The target is the head-tail connector protein from Mitsuokella.

Target sequence: MVATEADLQLIAMLLRIDTDADTLKIIRAYVSAAESWLHNAGVEPDYGDGLYTNVVAAYVGQQYDDPEGGAAKAGDVTLTAMTEQLRLAQAAKQQTGGDAP

Starting nanobody (VHH): QVQLQESGGGLVQAGGSLTLSCAVSGLTDPPNVMGWFRQAPGKEREFVAAIRVIFGRTYYTDSVKGRFTISRDNAKNTVFLQMNSLKPEDTAVYYCAARLKQKGRLKLRPEEFDYWGQGTQVTVSS

All structures and mutation outcomes here are computed predictions, not measurements.

Here's my read on K101G with Q102F, both in the binder's CDR3: probably a loss in predicted affinity against the starting design. In that parent, K101 forms a salt bridge with target D18, while Q102 pairs backbones with target R16 and D18, rests against I17 and Y64, and hydrogen-bonds to D65. The variant has no reliable pose, and the loss cannot be assigned to either mutation.

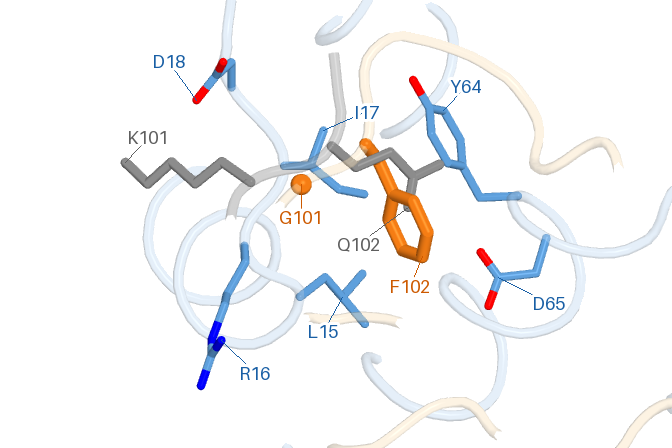
K101G and Q102F near target R16, I17, D18, Y64 and D65, with old side chains gray, new ones orange and target residues blue. The close-ups each come from a single predicted structure, whose polar contacts are dashed; a bond that most other predictions lack is treated as absent in the text.

L106P is evaluated for its effect on binding, and the predicted call is unfavorable. The CDR3 leucine lies against target D65, whereas the proline variant cannot be placed with confidence. Proline shortens the side chain and restricts the backbone, and either could matter.

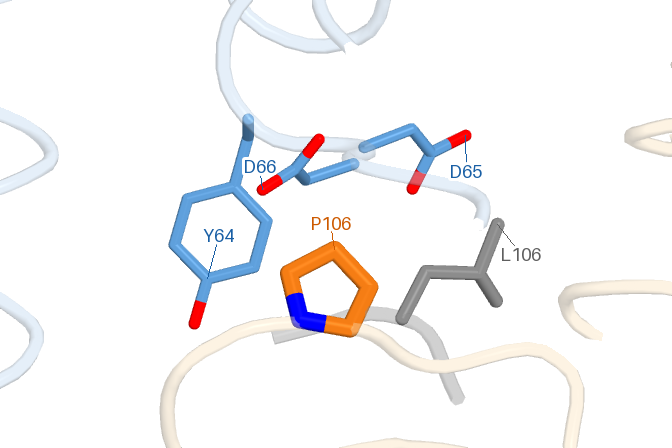
L106P beside target Y64, D65 and D66.

In the G104K and L106I variant, predicted recognition of the target is poorer than in the parent. Binder G104 normally hydrogen-bonds through its backbone to target Y64, with L106 against target D65. No dependable pose emerges, so either the added bulk at 104 or the altered branching at 106 may be responsible.

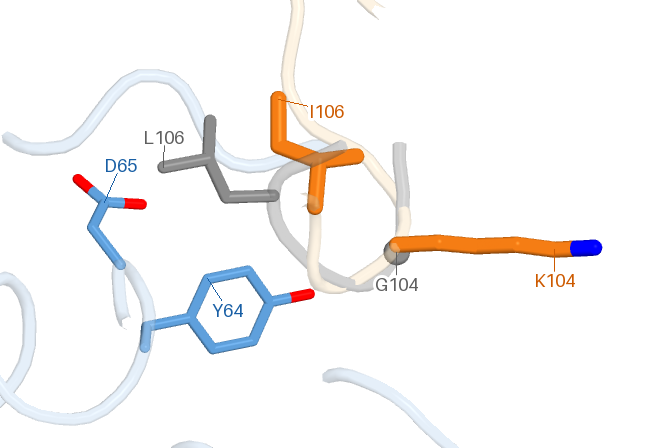
G104K and L106I with target Y64 and D65.

Versus the parent, the R52I variant is predicted to be the weaker binder. This CDR2 arginine touches target L15 and D65, hydrogen-bonding to the backbone of the first and forming a salt bridge with the second. Isoleucine can make neither polar interaction, which may explain why its pose is uncertain.

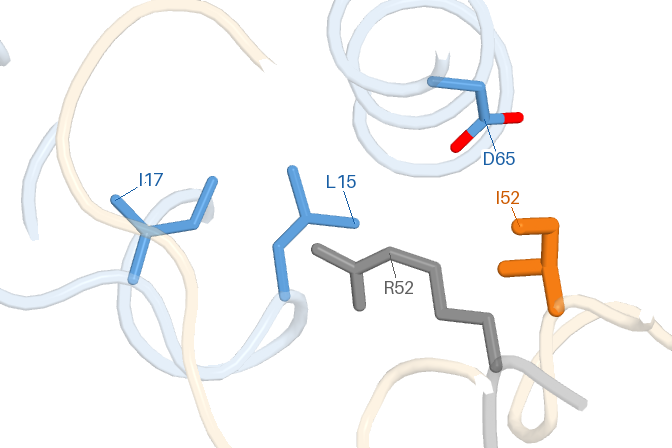
R52I near target L15, I17 and D65.

My read on V33R is a probable gain in predicted affinity. The CDR1 valine has no consistent target contact, but arginine forms a salt bridge with target D65, suggesting that this helix residue can use another positive partner. Binder N32 also gains a hydrogen bond to the target R16 backbone and binder F55 reaches target M82, although binder R52 loses its packing against D65. This variant becomes the parent.

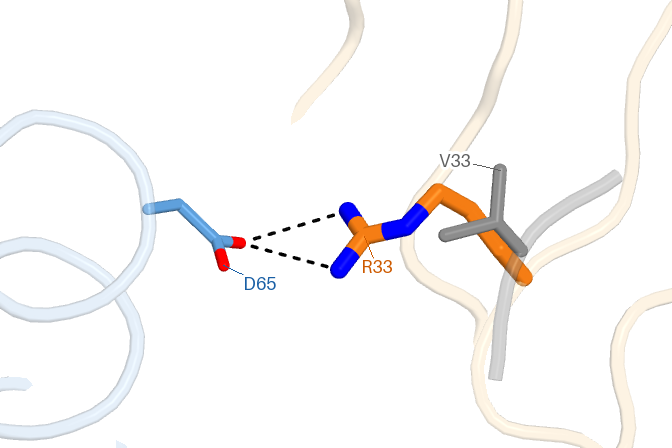
V33R and target D65.

For D29Y with F55I, the call on predicted binding is unfavorable. In the parent, CDR1 residue D29 only grazes target R16, while F55 in CDR2 covers a hydrophobic patch of target L15, A57, A58 and M82. The variant has no trustworthy pose. Losing the phenyl ring is a plausible cause, but the mutations are not separated here.

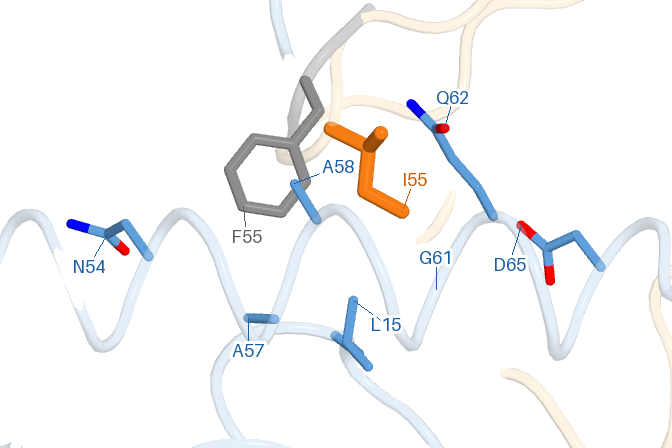
F55I among target residues including L15, A57 and A58.

With Q102L, modelled recognition of the target is far poorer than in the parent. The glutamine pairs its backbone with target R16 and D18 and lies against I17 and Y64. Leucine could in principle do the same, yet the variant cannot be reliably placed, and these contacts do not explain so large a loss.

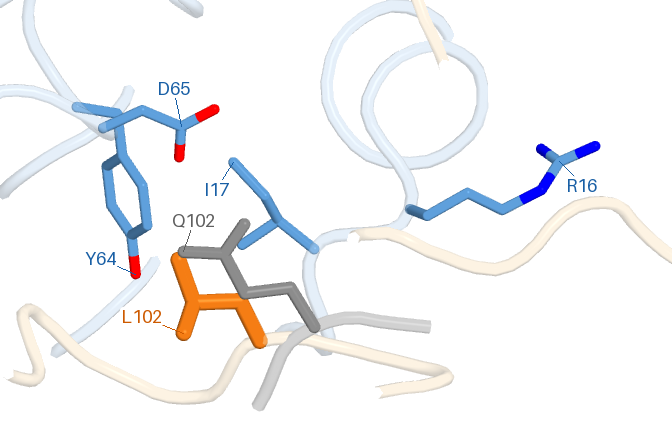
Q102L with target R16, I17, Y64 and D65.

Against the parent, G104L is expected to be a much weaker binder. The glycine backbone hydrogen-bonds to target Y64, and no convincing pose remains with leucine. Together with the earlier variant containing G104K, this suggests that the loop needs glycine's small size or backbone freedom.

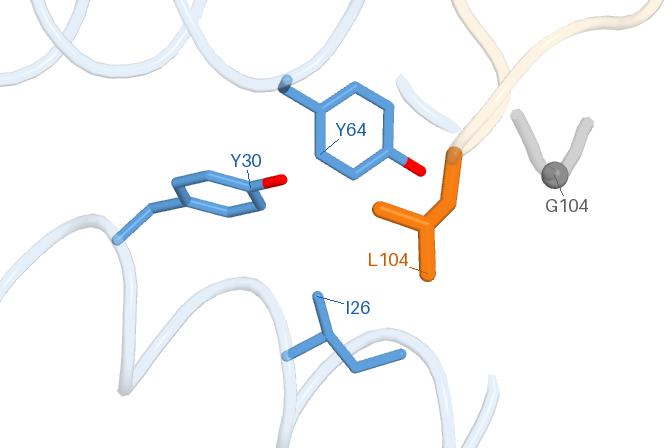
G104L near target I26, Y30 and Y64.

I read K101G alone as a large loss in predicted affinity. The lysine lies along target R16 and D18 and forms a salt bridge with D18. Glycine removes both the packing surface and the charge, and the pose becomes uncertain, so the lysine probably helps anchor CDR3 on this target loop.

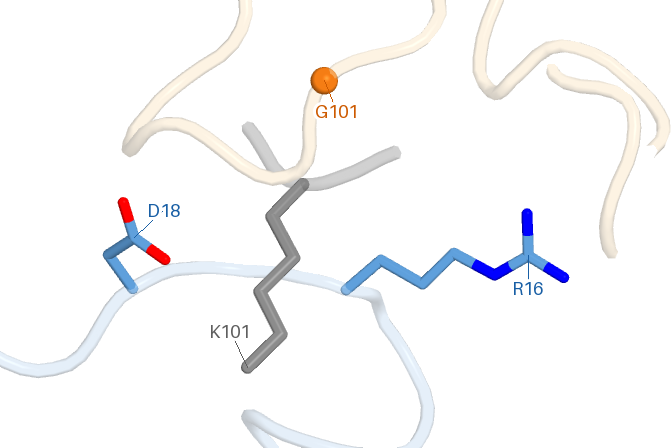
K101G beside target R16 and D18.

R57N and Y59R are evaluated together in CDR2, and the predicted effect on binding is favorable. Binder R57 packs against and hydrogen-bonds to target Q62 and forms a salt bridge with D76, while binder Y59 hydrogen-bonds to target D65. Afterward, N57 only brushes Q62 and R59 only brushes D65, and binder F55 trades target M82 for L14. These thinner contacts do not explain the gain, and neither mutation can take sole credit. Both are carried forward.

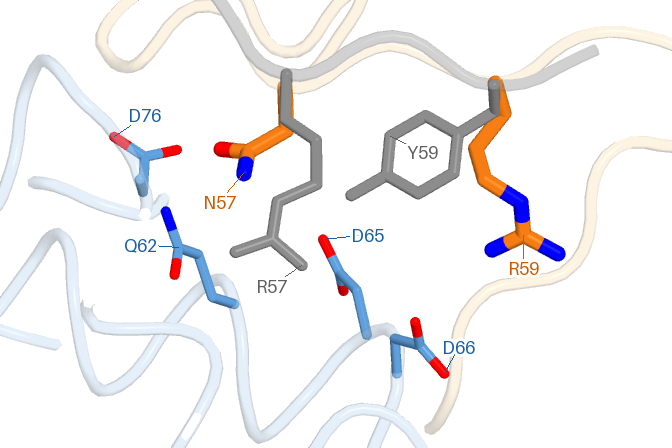
R57N and Y59R with target Q62, D65, D66 and D76.

When Q102L is made on this new parent, predicted recognition is poorer. Here leucine keeps the backbone pairing with target R16 and D18 and the packing against I17 and Y64, but lacks the hydrogen bond that glutamine makes to D65. That bond may contribute, though it cannot be the whole explanation, since the previous parent lacks it and suffers more from the same mutation.

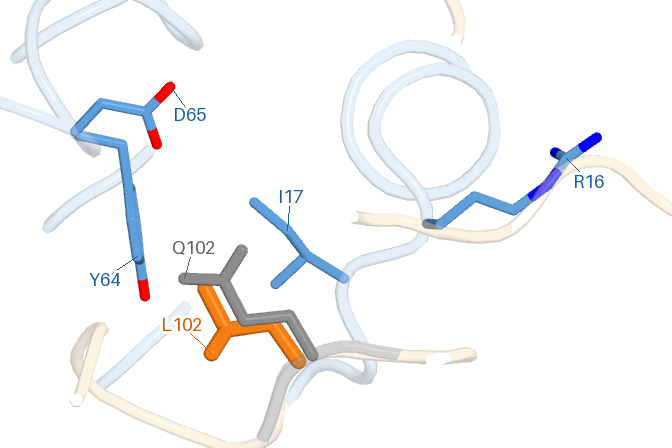
Q102L alongside target R16, I17, Y64 and D65.

Versus the parent, the L106K variant is predicted to bind far more weakly. Leucine rests on target D65, whereas lysine finds no lasting contact despite its complementary charge. Binder Q102 loses its hydrogen bond to D65 and binder K103 leaves target D18, although binder R52 gains contact with target G61. Alongside the proline and isoleucine variants, this suggests that leucine's shape helps seat CDR3.

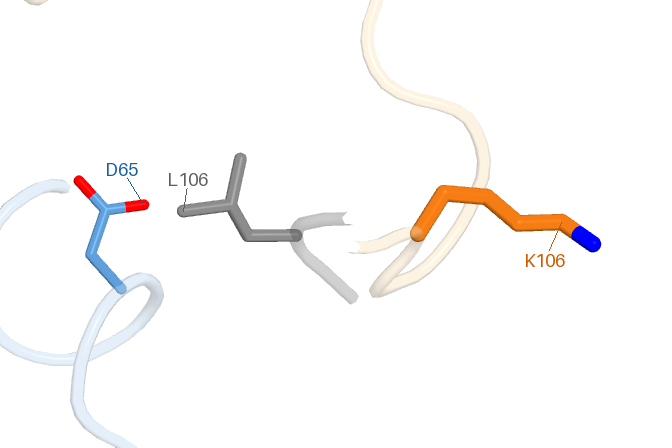
L106K and target D65.

Here's my read on N32W: probably a large loss in modelled affinity. The CDR1 asparagine hydrogen-bonds to the backbone of target L15 and R16 and sits against R16. Tryptophan yields no credible pose, plausibly because its bulky ring cannot replace a small amide so close to the target's main chain.

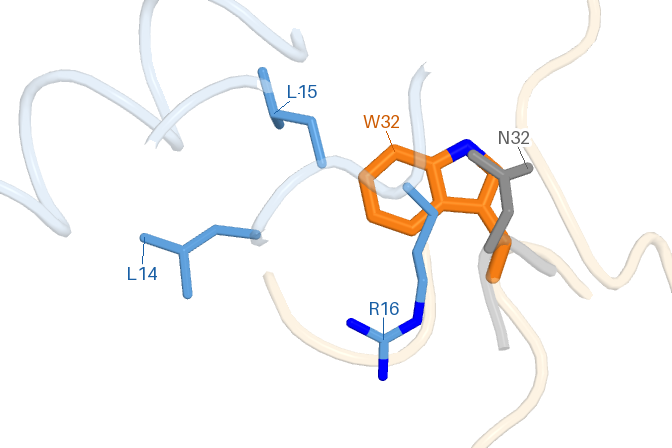
N32W near target L14, L15 and R16.

For P30Y in CDR1, the call on predicted binding is favorable. Proline offers only a backbone hydrogen bond to target R16. Tyrosine keeps it, adds a hydrogen bond to the target L14 backbone, and lies against L14 and R16, while binder F55 gives up its L14 contact. The ring and hydroxyl appear to use surface that proline cannot reach. This variant becomes the parent.

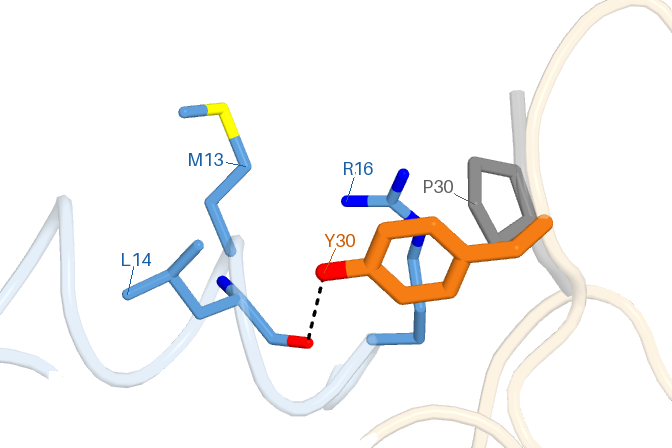
P30Y with target M13, L14 and R16.

In the D29Y variant, predicted recognition is about equal to the parent's. Binder D29 now forms a salt bridge with target R16, and tyrosine replaces it with packing against the same residue, apparently an even trade. This points toward F55I as the cause of the earlier paired loss, although the parent differs. D29 stays.

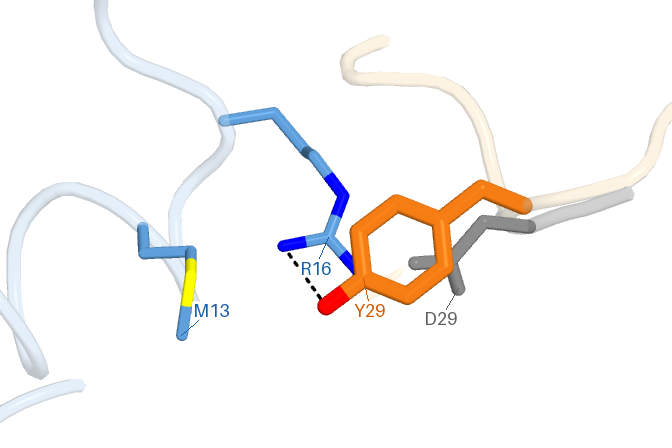
D29Y beside target M13 and R16.

Compared with the parent, R105M is expected to be the weaker binder. The CDR3 arginine lies against target Y64 and hydrogen-bonds to its backbone. Methionine makes only glancing contact there, and binder Q102 loses its bond to target D65. A side chain that donates hydrogen bonds seems useful at this end of the target helix.

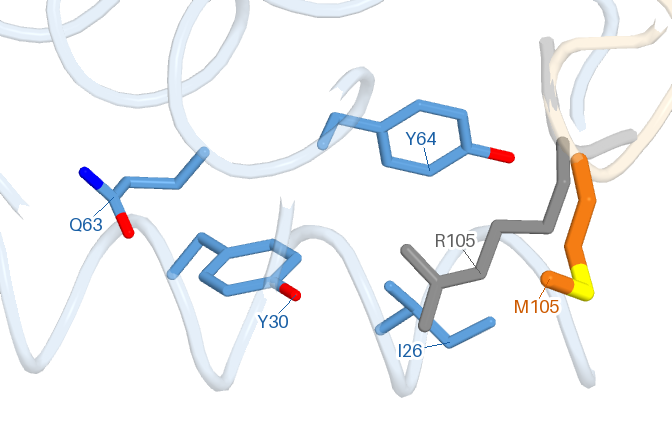
R105M near target I26, Y30, Q63 and Y64.

My read on K103S is probably no real difference in predicted affinity. The CDR3 lysine leans on target D18, and serine hydrogen-bonds to it instead, so a positive charge appears unnecessary here. The parent is retained.

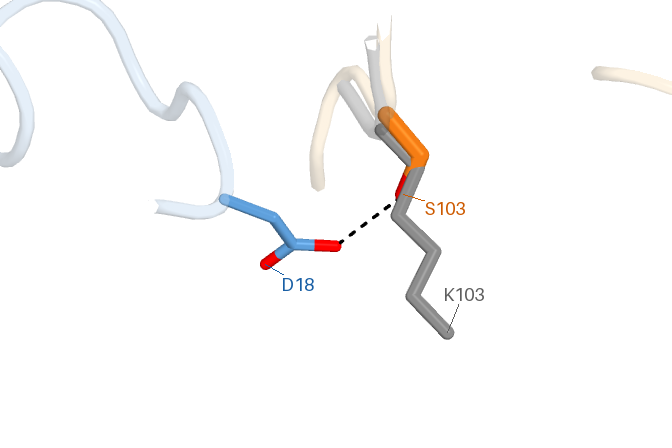
K103S and target D18.

The best design overall carries P30Y, V33R, R57N and Y59R. It is predicted to bind far better than the starting nanobody, and its interface is modelled with confidence.

Final sequence: QVQLQESGGGLVQAGGSLTLSCAVSGLTDYPNRMGWFRQAPGKEREFVAAIRVIFGNTRYTDSVKGRFTISRDNAKNTVFLQMNSLKPEDTAVYYCAARLKQKGRLKLRPEEFDYWGQGTQVTVSS

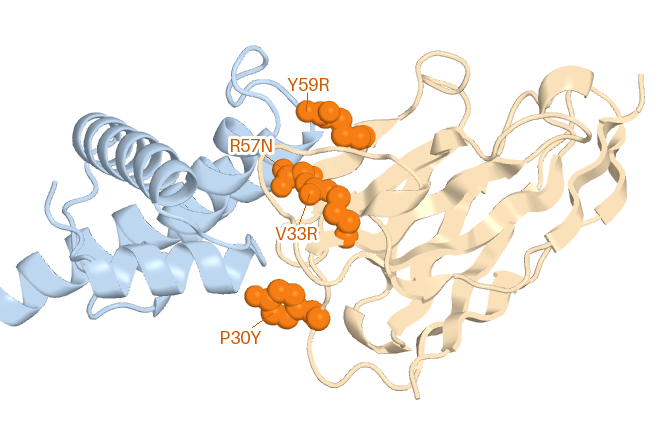
The final complex, with the target pale blue, the binder pale orange and the side chains that differ from the start as orange spheres.

The predictions favor a binder that holds both the target's L14 to D18 stretch and the helix end at Y64 and D65. On the first, they favor tyrosine at binder position 30 and a small amide at 32 to bond with the target backbone, plus lysine at 101 to pair with target D18. Binder Q102 spans the two regions. Around target D65, they favor arginines at binder positions 33 and 52 and leucine at 106, while binder G104 and R105 engage target Y64.

Binder F55 covers the hydrophobic patch of target L15, A57, A58 and M82 and is probably best left aromatic. Binder N57 and R59 are supported only as a pair, with R59 bonding to the target D65 backbone in the final model. There is some freedom at binder positions 29 and 103, where tyrosine and serine respectively keep contact with the same target residues. The predictions argue against bulk at binder positions 32 and 104, hydrophobic replacements at 52, 102 and 105, removing the side chain at 101, and exchanging the leucine at 106 for proline or lysine.